# Computed effects of substitutions in a minibinder against ferrous iron transport protein A

The target was ferrous iron transport protein A from Bacteroidota; the sequence shown may be one domain of it.

Target sequence: MSVIPLSSLSMGDKAIIISLDNSTLGLKLMEMGCLPGEAIEINYIAPLGDPISVQIGNYILGLRKSEAEAVKVKKQ

Starting minibinder: DSKKIKKVLKDARKKLEKAKTQGEIEKLLRKGEKKLLKLMAKDGGALEWQYSFAADLLHDYADYAKKVSDKDFEEYKNMVLKAIDDVSNIVQ

In silico complex, binder last:
Amino acid sequence: MSVIPLSSLSMGDKAIIISLDNSTLGLKLMEMGCLPGEAIEINYIAPLGDPISVQIGNYILGLRKSEAEAVKVKKQ
Amino acid sequence: DSKKIKKVLKDARKKLEKAKTQGEIEKLLRKGEKKLLKLMAKDGGALEWQYSFAADLLHDYADYAKKVSDKDFEEYKNMVLKAIDDVSNIVQ
């Protein structure tokens, strides 16, 4: 399975986080729980494509599409 | 404790159901966005992602209103109402 941006997934897709961009945004997302090795699932994508809701472990996190672009995943 | 967020969305939804123009929808959405951002500032970040998620939705649909032709108005309005319902369920 190829490594792709989280923003390219569809509702209900599940993935494993591989890496985050080496940026201030990437560090912010890691503090919010977007860590390599974590399972992540797309719960909701707003009809305009933004914002996005994801499940990581036991909690839910809301992301802008641009924030999801910073997260690289392998789709399961 | 998403009750404040849900109340803002519910109140906006009631007015949006009666809206007849894209401009009315834009105004109502921006008003709701302002209320959410004001409440977020008062709550000190306790529900930051929930406030931001709801406010971002309202912001984006308000910006989109200017791109909507009169022909597409009813479809746009239904999309806005559905999106508000979806967000209300998610921020629980």

The structures and the effects on binding described here were all computed by prediction models; they are plausible estimates, and none was measured.

## Phe53Tyr, Leu57Arg and Met79Ile

The combination of Phe53Tyr, Leu57Arg and Met79Ile was disfavored by the calculation, so the starting design remained the current lead. In that design, binder Phe53 on helix 3 lay against target Tyr44, Pro51, Ile52, Ser53 and Gly62. Leu57, on the same helix, met target Pro51, and Met79 on helix 4 met target Pro47. The variant's placement was too uncertain for new contacts to be read. Leu57Arg put a charge where a nonpolar side chain had met proline, which may have contributed, but the three effects cannot be separated.

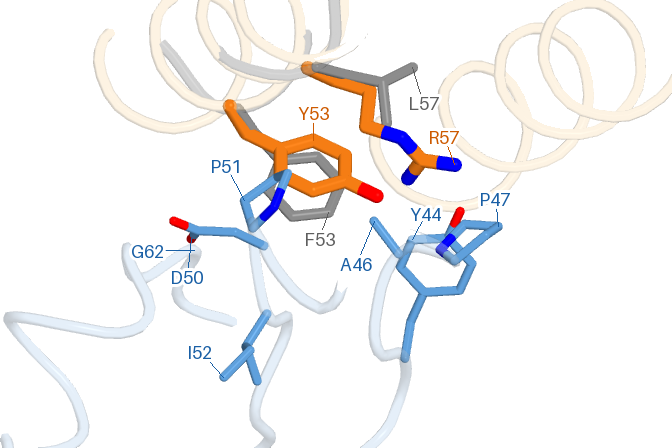
Close-up of Phe53Tyr and Leu57Arg, laid onto the earlier pose, with old side chains gray, new ones orange and target residues, including Tyr44, Pro51 and Gly62, blue. In every panel, a dashed line is a polar contact in that particular model; the text counts only contacts that most of the models share.

## Tyr61Leu

Tyr61Leu, on helix 3, was strongly favored by the calculation and became the current lead. Both the old tyrosine and the new leucine packed against target Leu48, in a loop. Leucine is smaller and wholly nonpolar, which probably suits this leucine neighbor better. Elsewhere, binder Asp56 gained contact with target Pro51, Ala83 with Pro47 and Val87 with Tyr44, while Leu57 lost its firm contact with Pro51.

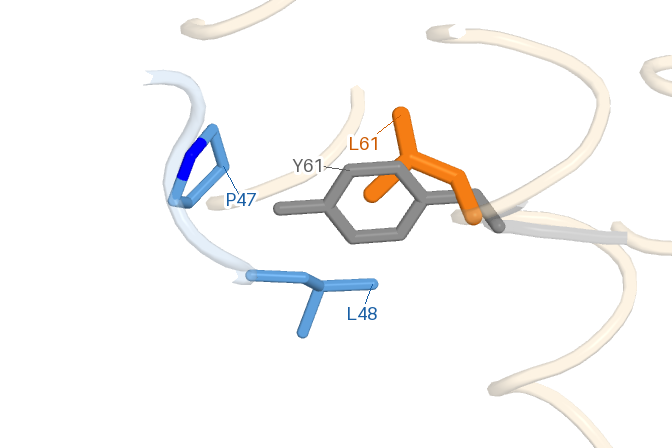
Close-up of Tyr61Leu with target Pro47 and Leu48.

## Asp56Phe, Met79Gln and Ala83Leu

Asp56Phe, Met79Gln and Ala83Leu, made together, were predicted to be severely damaging, and the lead stayed as it was. Before the change, binder Asp56 formed a salt bridge with target Arg64 and also touched Pro51. Met79 packed on target Pro47 and Leu48, and Ala83 on Pro47. No reliable arrangement emerged for the variant. Phenylalanine cannot replace the lost charge pairing with Arg64, a likely part of the problem, though the other substitutions may share the blame.

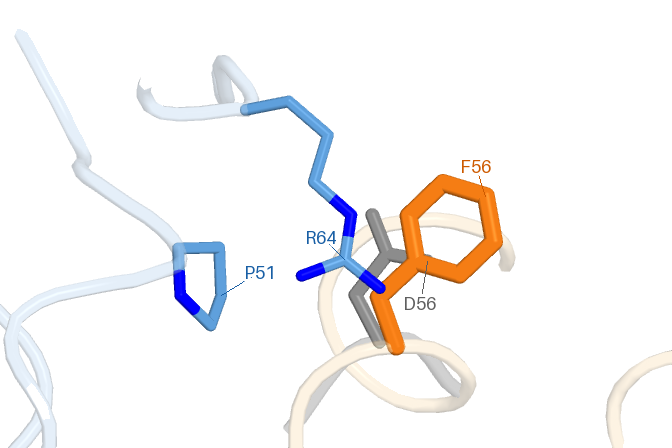
Close-up of Asp56Phe, laid onto the earlier pose, with target Pro51 and Arg64.

## Asp56Phe, Leu57Gln and Leu61Glu

The variant with Asp56Phe, Leu57Gln and Leu61Glu was also strongly disfavored, leaving the lead unchanged. It again removed the acidic partner of target Arg64. Leu57 had made only light contact with target Ala46, Pro47 and Pro51, whereas Leu61 had packed on target Leu48. The new contacts could not be assigned with confidence. Glutamate at position 61 would place a charge beside a nonpolar leucine, a plausible but unisolated source of harm.

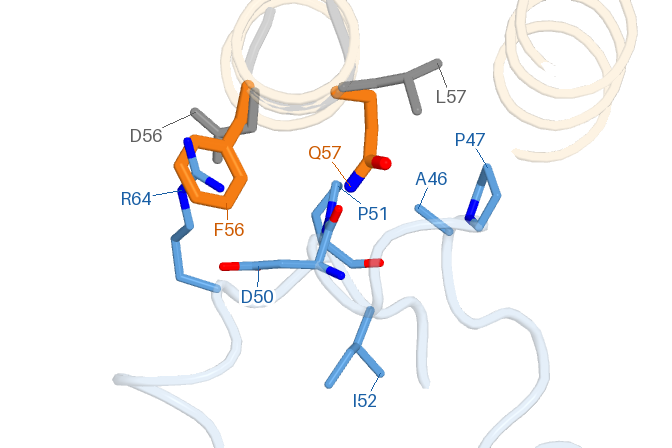
Close-up of Asp56Phe and Leu57Gln, laid onto the earlier pose, with target Ala46, Pro47, Pro51 and Arg64.

## Phe53Val, Leu61Ile and Asp86Leu

With Phe53Val, Leu61Ile and Asp86Leu in place, the calculation turned heavily against the design, and the lead was kept. Binder Phe53 had covered target Tyr44, Pro51, Ile52, Ser53 and Gly62; Leu61 had met Leu48, and Asp86 on helix 4 had met Tyr44. The variant's interface was left unresolved. Valine is much smaller than phenylalanine and probably covers less of this surface, but the result belongs to the combination.

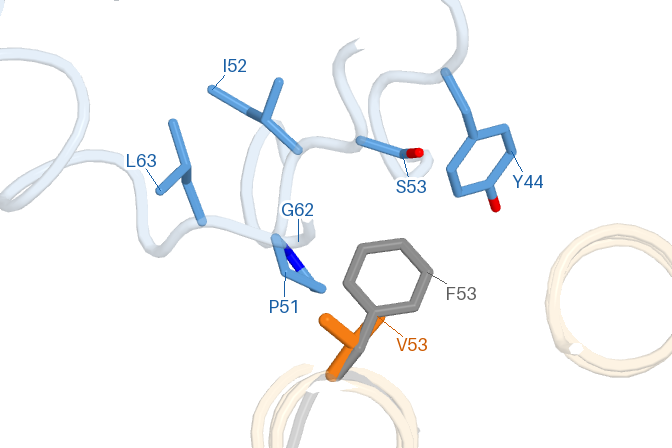
Close-up of Phe53Val, laid onto the earlier pose, with target Tyr44, Pro51, Ile52, Ser53 and Gly62.

## Ser52Arg, Phe53Met and Asp60Asn

Ser52Arg, Phe53Met and Asp60Asn, all on helix 3, were together favored by the calculation, and the variant became the current lead. Ser52 had made no steady contact; Arg52 formed a salt bridge with target Glu67, packed on Arg64 and hydrogen-bonded to the backbone of Gly62, despite lying near the like charges of Lys28 and Arg64. Met53 kept contact with Pro51, Ser53 and Gly62 but gave up Tyr44 and Ile52. Asp60 had paired with target Arg64 while sitting close to Asp50, also acidic; Asn60 instead hydrogen-bonded to the backbone of Asp50. Removing that like-charge clash may have helped, although no single substitution can claim the gain. Binder Trp49 also shifted, gaining target Lys28 and Met32 and losing Ile60, and Leu57 regained Pro51.

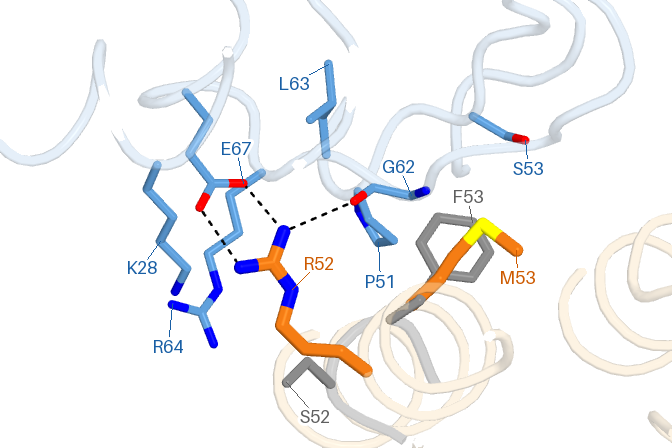
Close-up of Ser52Arg and Phe53Met with target Lys28, Pro51, Gly62, Arg64 and Glu67.

## Asn60Arg

Asn60Arg, tested alone, was predicted to be severely damaging, and the lead was retained. The asparagine's hydrogen bond to the backbone of target Asp50 had no confident replacement. An arginine might have been expected to attract the acidic Asp50, so charge alone does not account for the result; the much greater size of the side chain may be the difficulty.

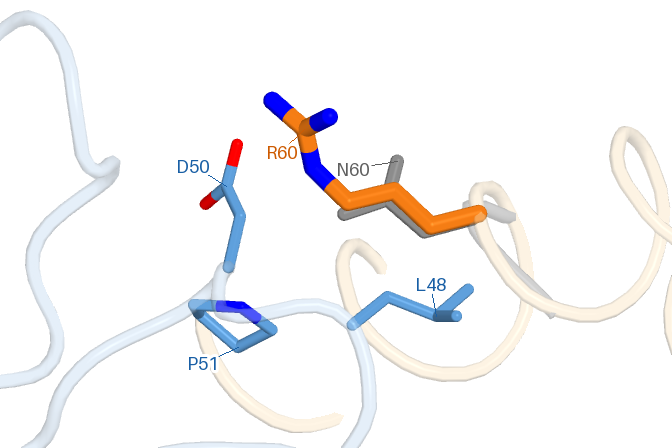
Close-up of Asn60Arg, laid onto the earlier pose, with target Leu48, Asp50 and Pro51.

## Trp49Ile, Arg52Ser and Asn60Ser

The set Trp49Ile, Arg52Ser and Asn60Ser was strongly disfavored, so the lead did not change. Trp49 had packed on target Lys28, Met32 and Leu61, but Ile49 kept only Leu61. Ser52 lost every steady contact that Arg52 had made, including the salt bridge with Glu67. Ser60 merely grazed Leu48 and Asp50. All three replacements are smaller, and the lost reach probably weakened the modelled interface, though their shares are unknown.

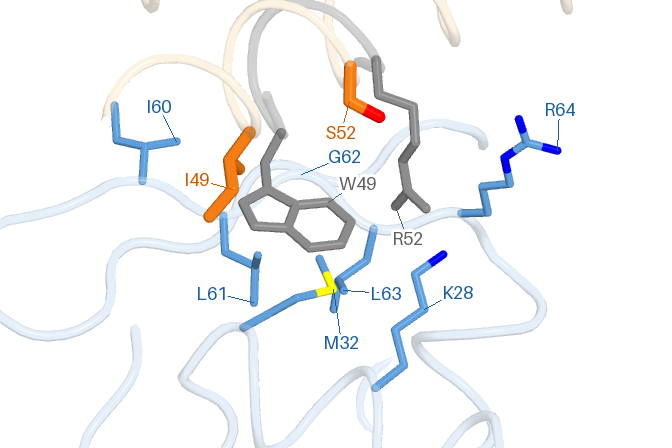
Close-up of Trp49Ile and Arg52Ser with target Lys28, Met32, Leu61, Arg64 and Glu67's neighbor strand residue Gly62.

## Trp49Asn, Tyr64Met and Met79Trp

Trp49Asn, Tyr64Met and Met79Trp gave another strongly disfavored variant, and the lead was kept. Here the binder was modelled in a different pose. Asn49 and Met64 made no steady contact, whereas Trp49 had met target Lys28, Met32 and Leu61, and Tyr64 had met Leu48. Trp79 left Pro47 for target Ile18, Pro36 and Gly37, with a hydrogen bond to the backbone of Ile18. Because the whole pose moved, the losses cannot be pinned on individual side chains.

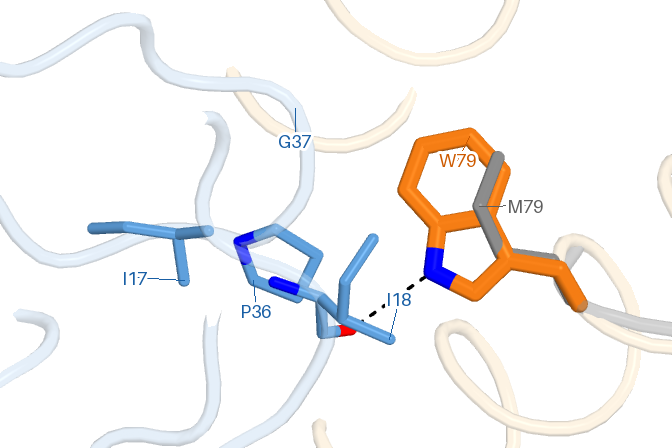
Close-up of Met79Trp, with the old binder laid onto the new pose, and target Ile17, Ile18, Pro36 and Gly37.

## Leu28Ala, Lys34Ser and Met53Val

Leu28Ala, Lys34Ser and Met53Val were together predicted to be severely damaging; the lead stood. Residues 28 and 34, on helix 2, had no steady target contact before or after. At position 53, valine held target Pro51 and Gly62 but lost Ser53. Its shorter side chain may explain that lost contact, but such a modest change does not clearly account for so large a penalty.

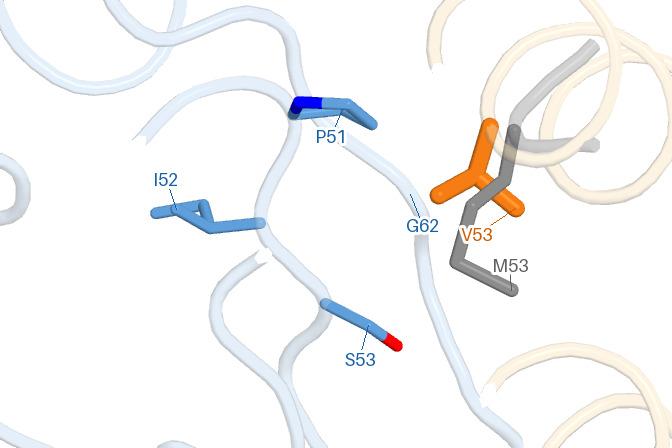
Close-up of Met53Val with target Pro51, Ile52, Ser53 and Gly62.

## Tyr64Glu

Tyr64Glu, a single substitution on helix 3, was predicted to be tolerated, with essentially no change, and the lead was not replaced. Both tyrosine and glutamate packed on target Leu48. The retained contact suggests that an aromatic ring is not essential here.

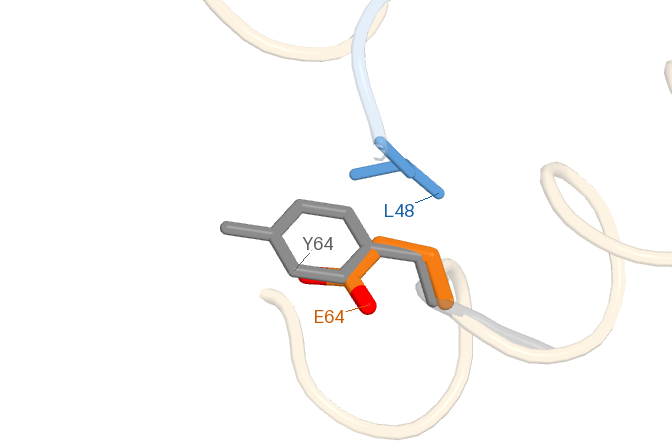
Close-up of Tyr64Glu with target Leu48.

## Leu57Met, Ala83Tyr and Ile90Leu

The combination of Leu57Met, Ala83Tyr and Ile90Leu was strongly disfavored by the calculation, and the lead remained in place. Leu57 had packed on target Pro51, Ala83 on Pro47, and Ile90 on Tyr44 and Ile60. No trustworthy new contacts were available. Ala83Tyr made the greatest change in size, so crowding near Pro47 is a possible cause, but not an isolated one.

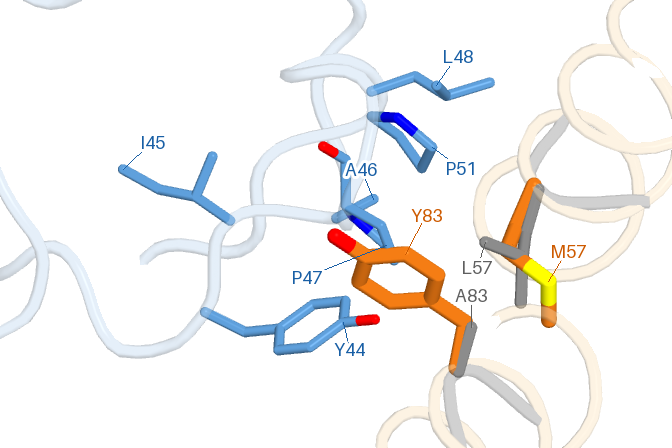
Close-up of Leu57Met and Ala83Tyr, laid onto the earlier pose, with target Tyr44, Pro47, Leu48 and Pro51.

## Gln50Glu, Asp56Ser and Met79Phe

Gln50Glu, Asp56Ser and Met79Phe together were predicted to be severely damaging, and the lead was unchanged. Gln50 had only brushed target Ile60, while Met79 had packed on Pro47. Asp56 had bridged to Arg64 and touched Pro51; serine, being uncharged, cannot form that salt bridge. This loss probably mattered, but the variant's uncertain placement leaves the three contributions entangled.

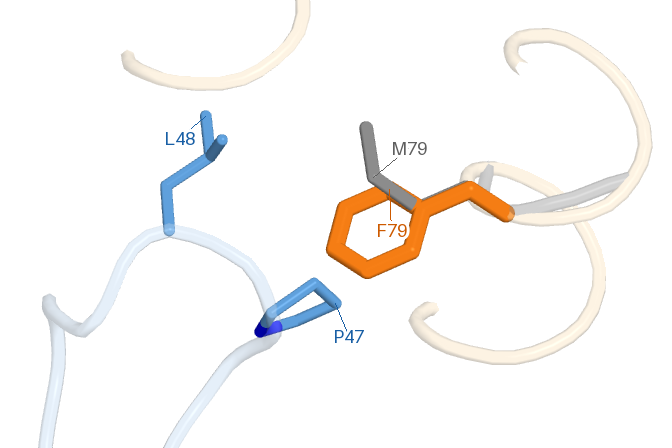
Close-up of Met79Phe, laid onto the earlier pose, with target Pro47 and Leu48.

## Arg52Glu, Leu57Phe and Val87Ala

Arg52Glu, Leu57Phe and Val87Ala were likewise strongly disfavored as a set, and the lead was carried on. Arg52 had paired with target Glu67; a glutamate there would carry the same charge as Glu67, a likely source of repulsion. Leu57 had met Pro51 and Val87 had met Tyr44. The new arrangement was not resolved, so the penalty cannot be divided among the substitutions.

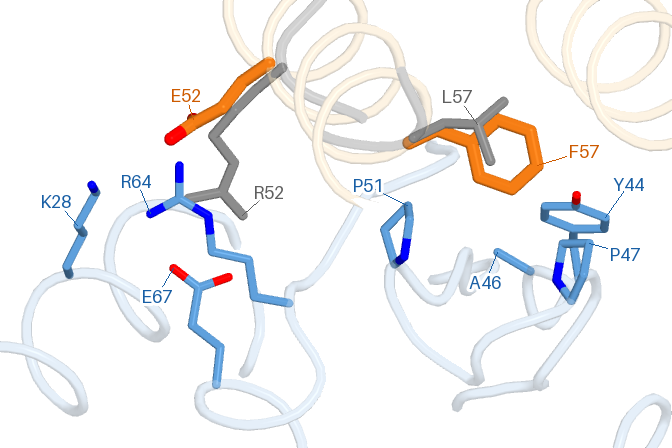
Close-up of Arg52Glu and Leu57Phe, laid onto the earlier pose, with target Lys28, Pro51, Arg64 and Glu67.

## Lys35Gln, Met40Lys and Lys77Arg

Lys35Gln and Met40Lys on helix 2, with Lys77Arg on helix 4, were together predicted to be advantageous, and this variant became the current lead. None of these positions had a steady target contact before or after, so the interface does not explain the gain. Nor can it be assigned to any one substitution.

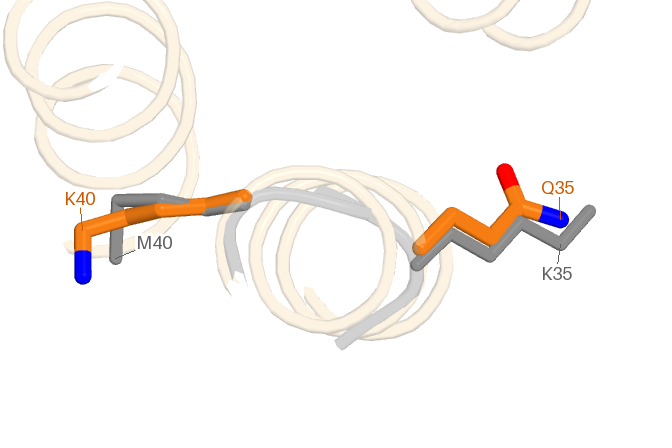
Close-up of Lys35Gln and Met40Lys, with no target residue near enough to be drawn.

## Asp56Glu

Asp56Glu, made alone, was strongly disfavored, and the lead was kept. Glutamate preserved the salt bridge with target Arg64 but lost Pro51 and came close to the like charge of Asp50. The longer acidic side chain appears to fit this site less well, even though its charge is the same.

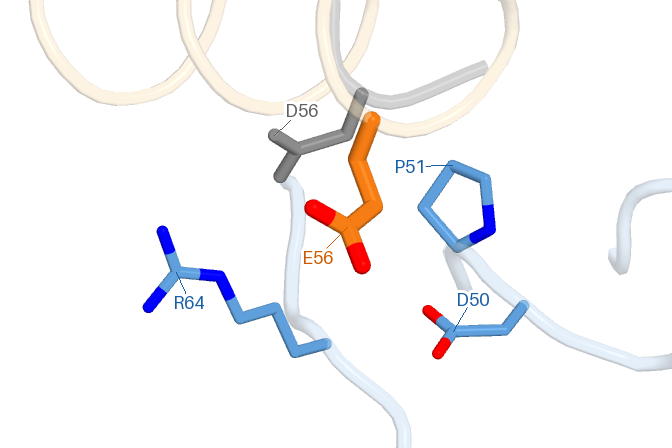
Close-up of Asp56Glu with target Asp50, Pro51 and Arg64.

## The final design

The best design overall was the variant completed by Lys35Gln, Met40Lys and Lys77Arg, which also carried Tyr61Leu, Ser52Arg, Phe53Met and Asp60Asn. It was strongly favored over the starting design, with a confidently predicted interface.

Final minibinder: DSKKIKKVLKDARKKLEKAKTQGEIEKLLRKGEKQLLKLKAKDGGALEWQYRMAADLLHNLADYAKKVSDKDFEEYRNMVLKAIDDVSNIVQ

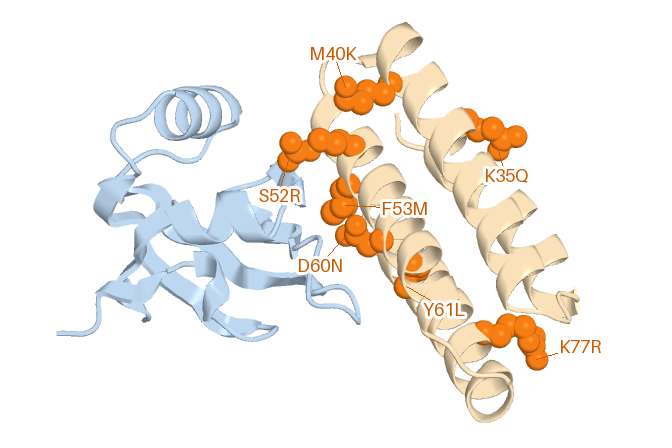
The whole final complex, with the target pale blue, the binder pale orange and side chains that differ from the start shown as orange spheres.

## What this target wants from a binder

The predictions favor a helix 3 that combines nonpolar packing with a few well-placed polar groups. The clearest evidence comes from single substitutions. Position 61 favors leucine over tyrosine against target Leu48. Position 56 favors aspartate, whose length as well as charge seems to matter beside Arg64, Pro51 and Asp50. Position 60 favors asparagine over arginine near Asp50. Position 64 is more permissive, accepting tyrosine or glutamate.

Other preferences are less certain because edits came together. Trp49 offers broad packing on Lys28, Met32 and Leu61, and Arg52 can pair with Glu67. Methionine at 53 and leucine at 57 suit the surface around Pro51. On helix 4, the predictions are consistent with keeping Met79 and the small Ala83 at Pro47, and Asp86, Val87 and Ile90 around Tyr44.

What the predictions advise against is losing the acid at 56 or lengthening it, and placing a bulky arginine at 60. More tentatively, they caution against an acidic side chain at 52, facing Glu67, and against charged or polar replacements at 57. Substitutions away from the interface can matter too, but the contacts offer no rule for choosing them.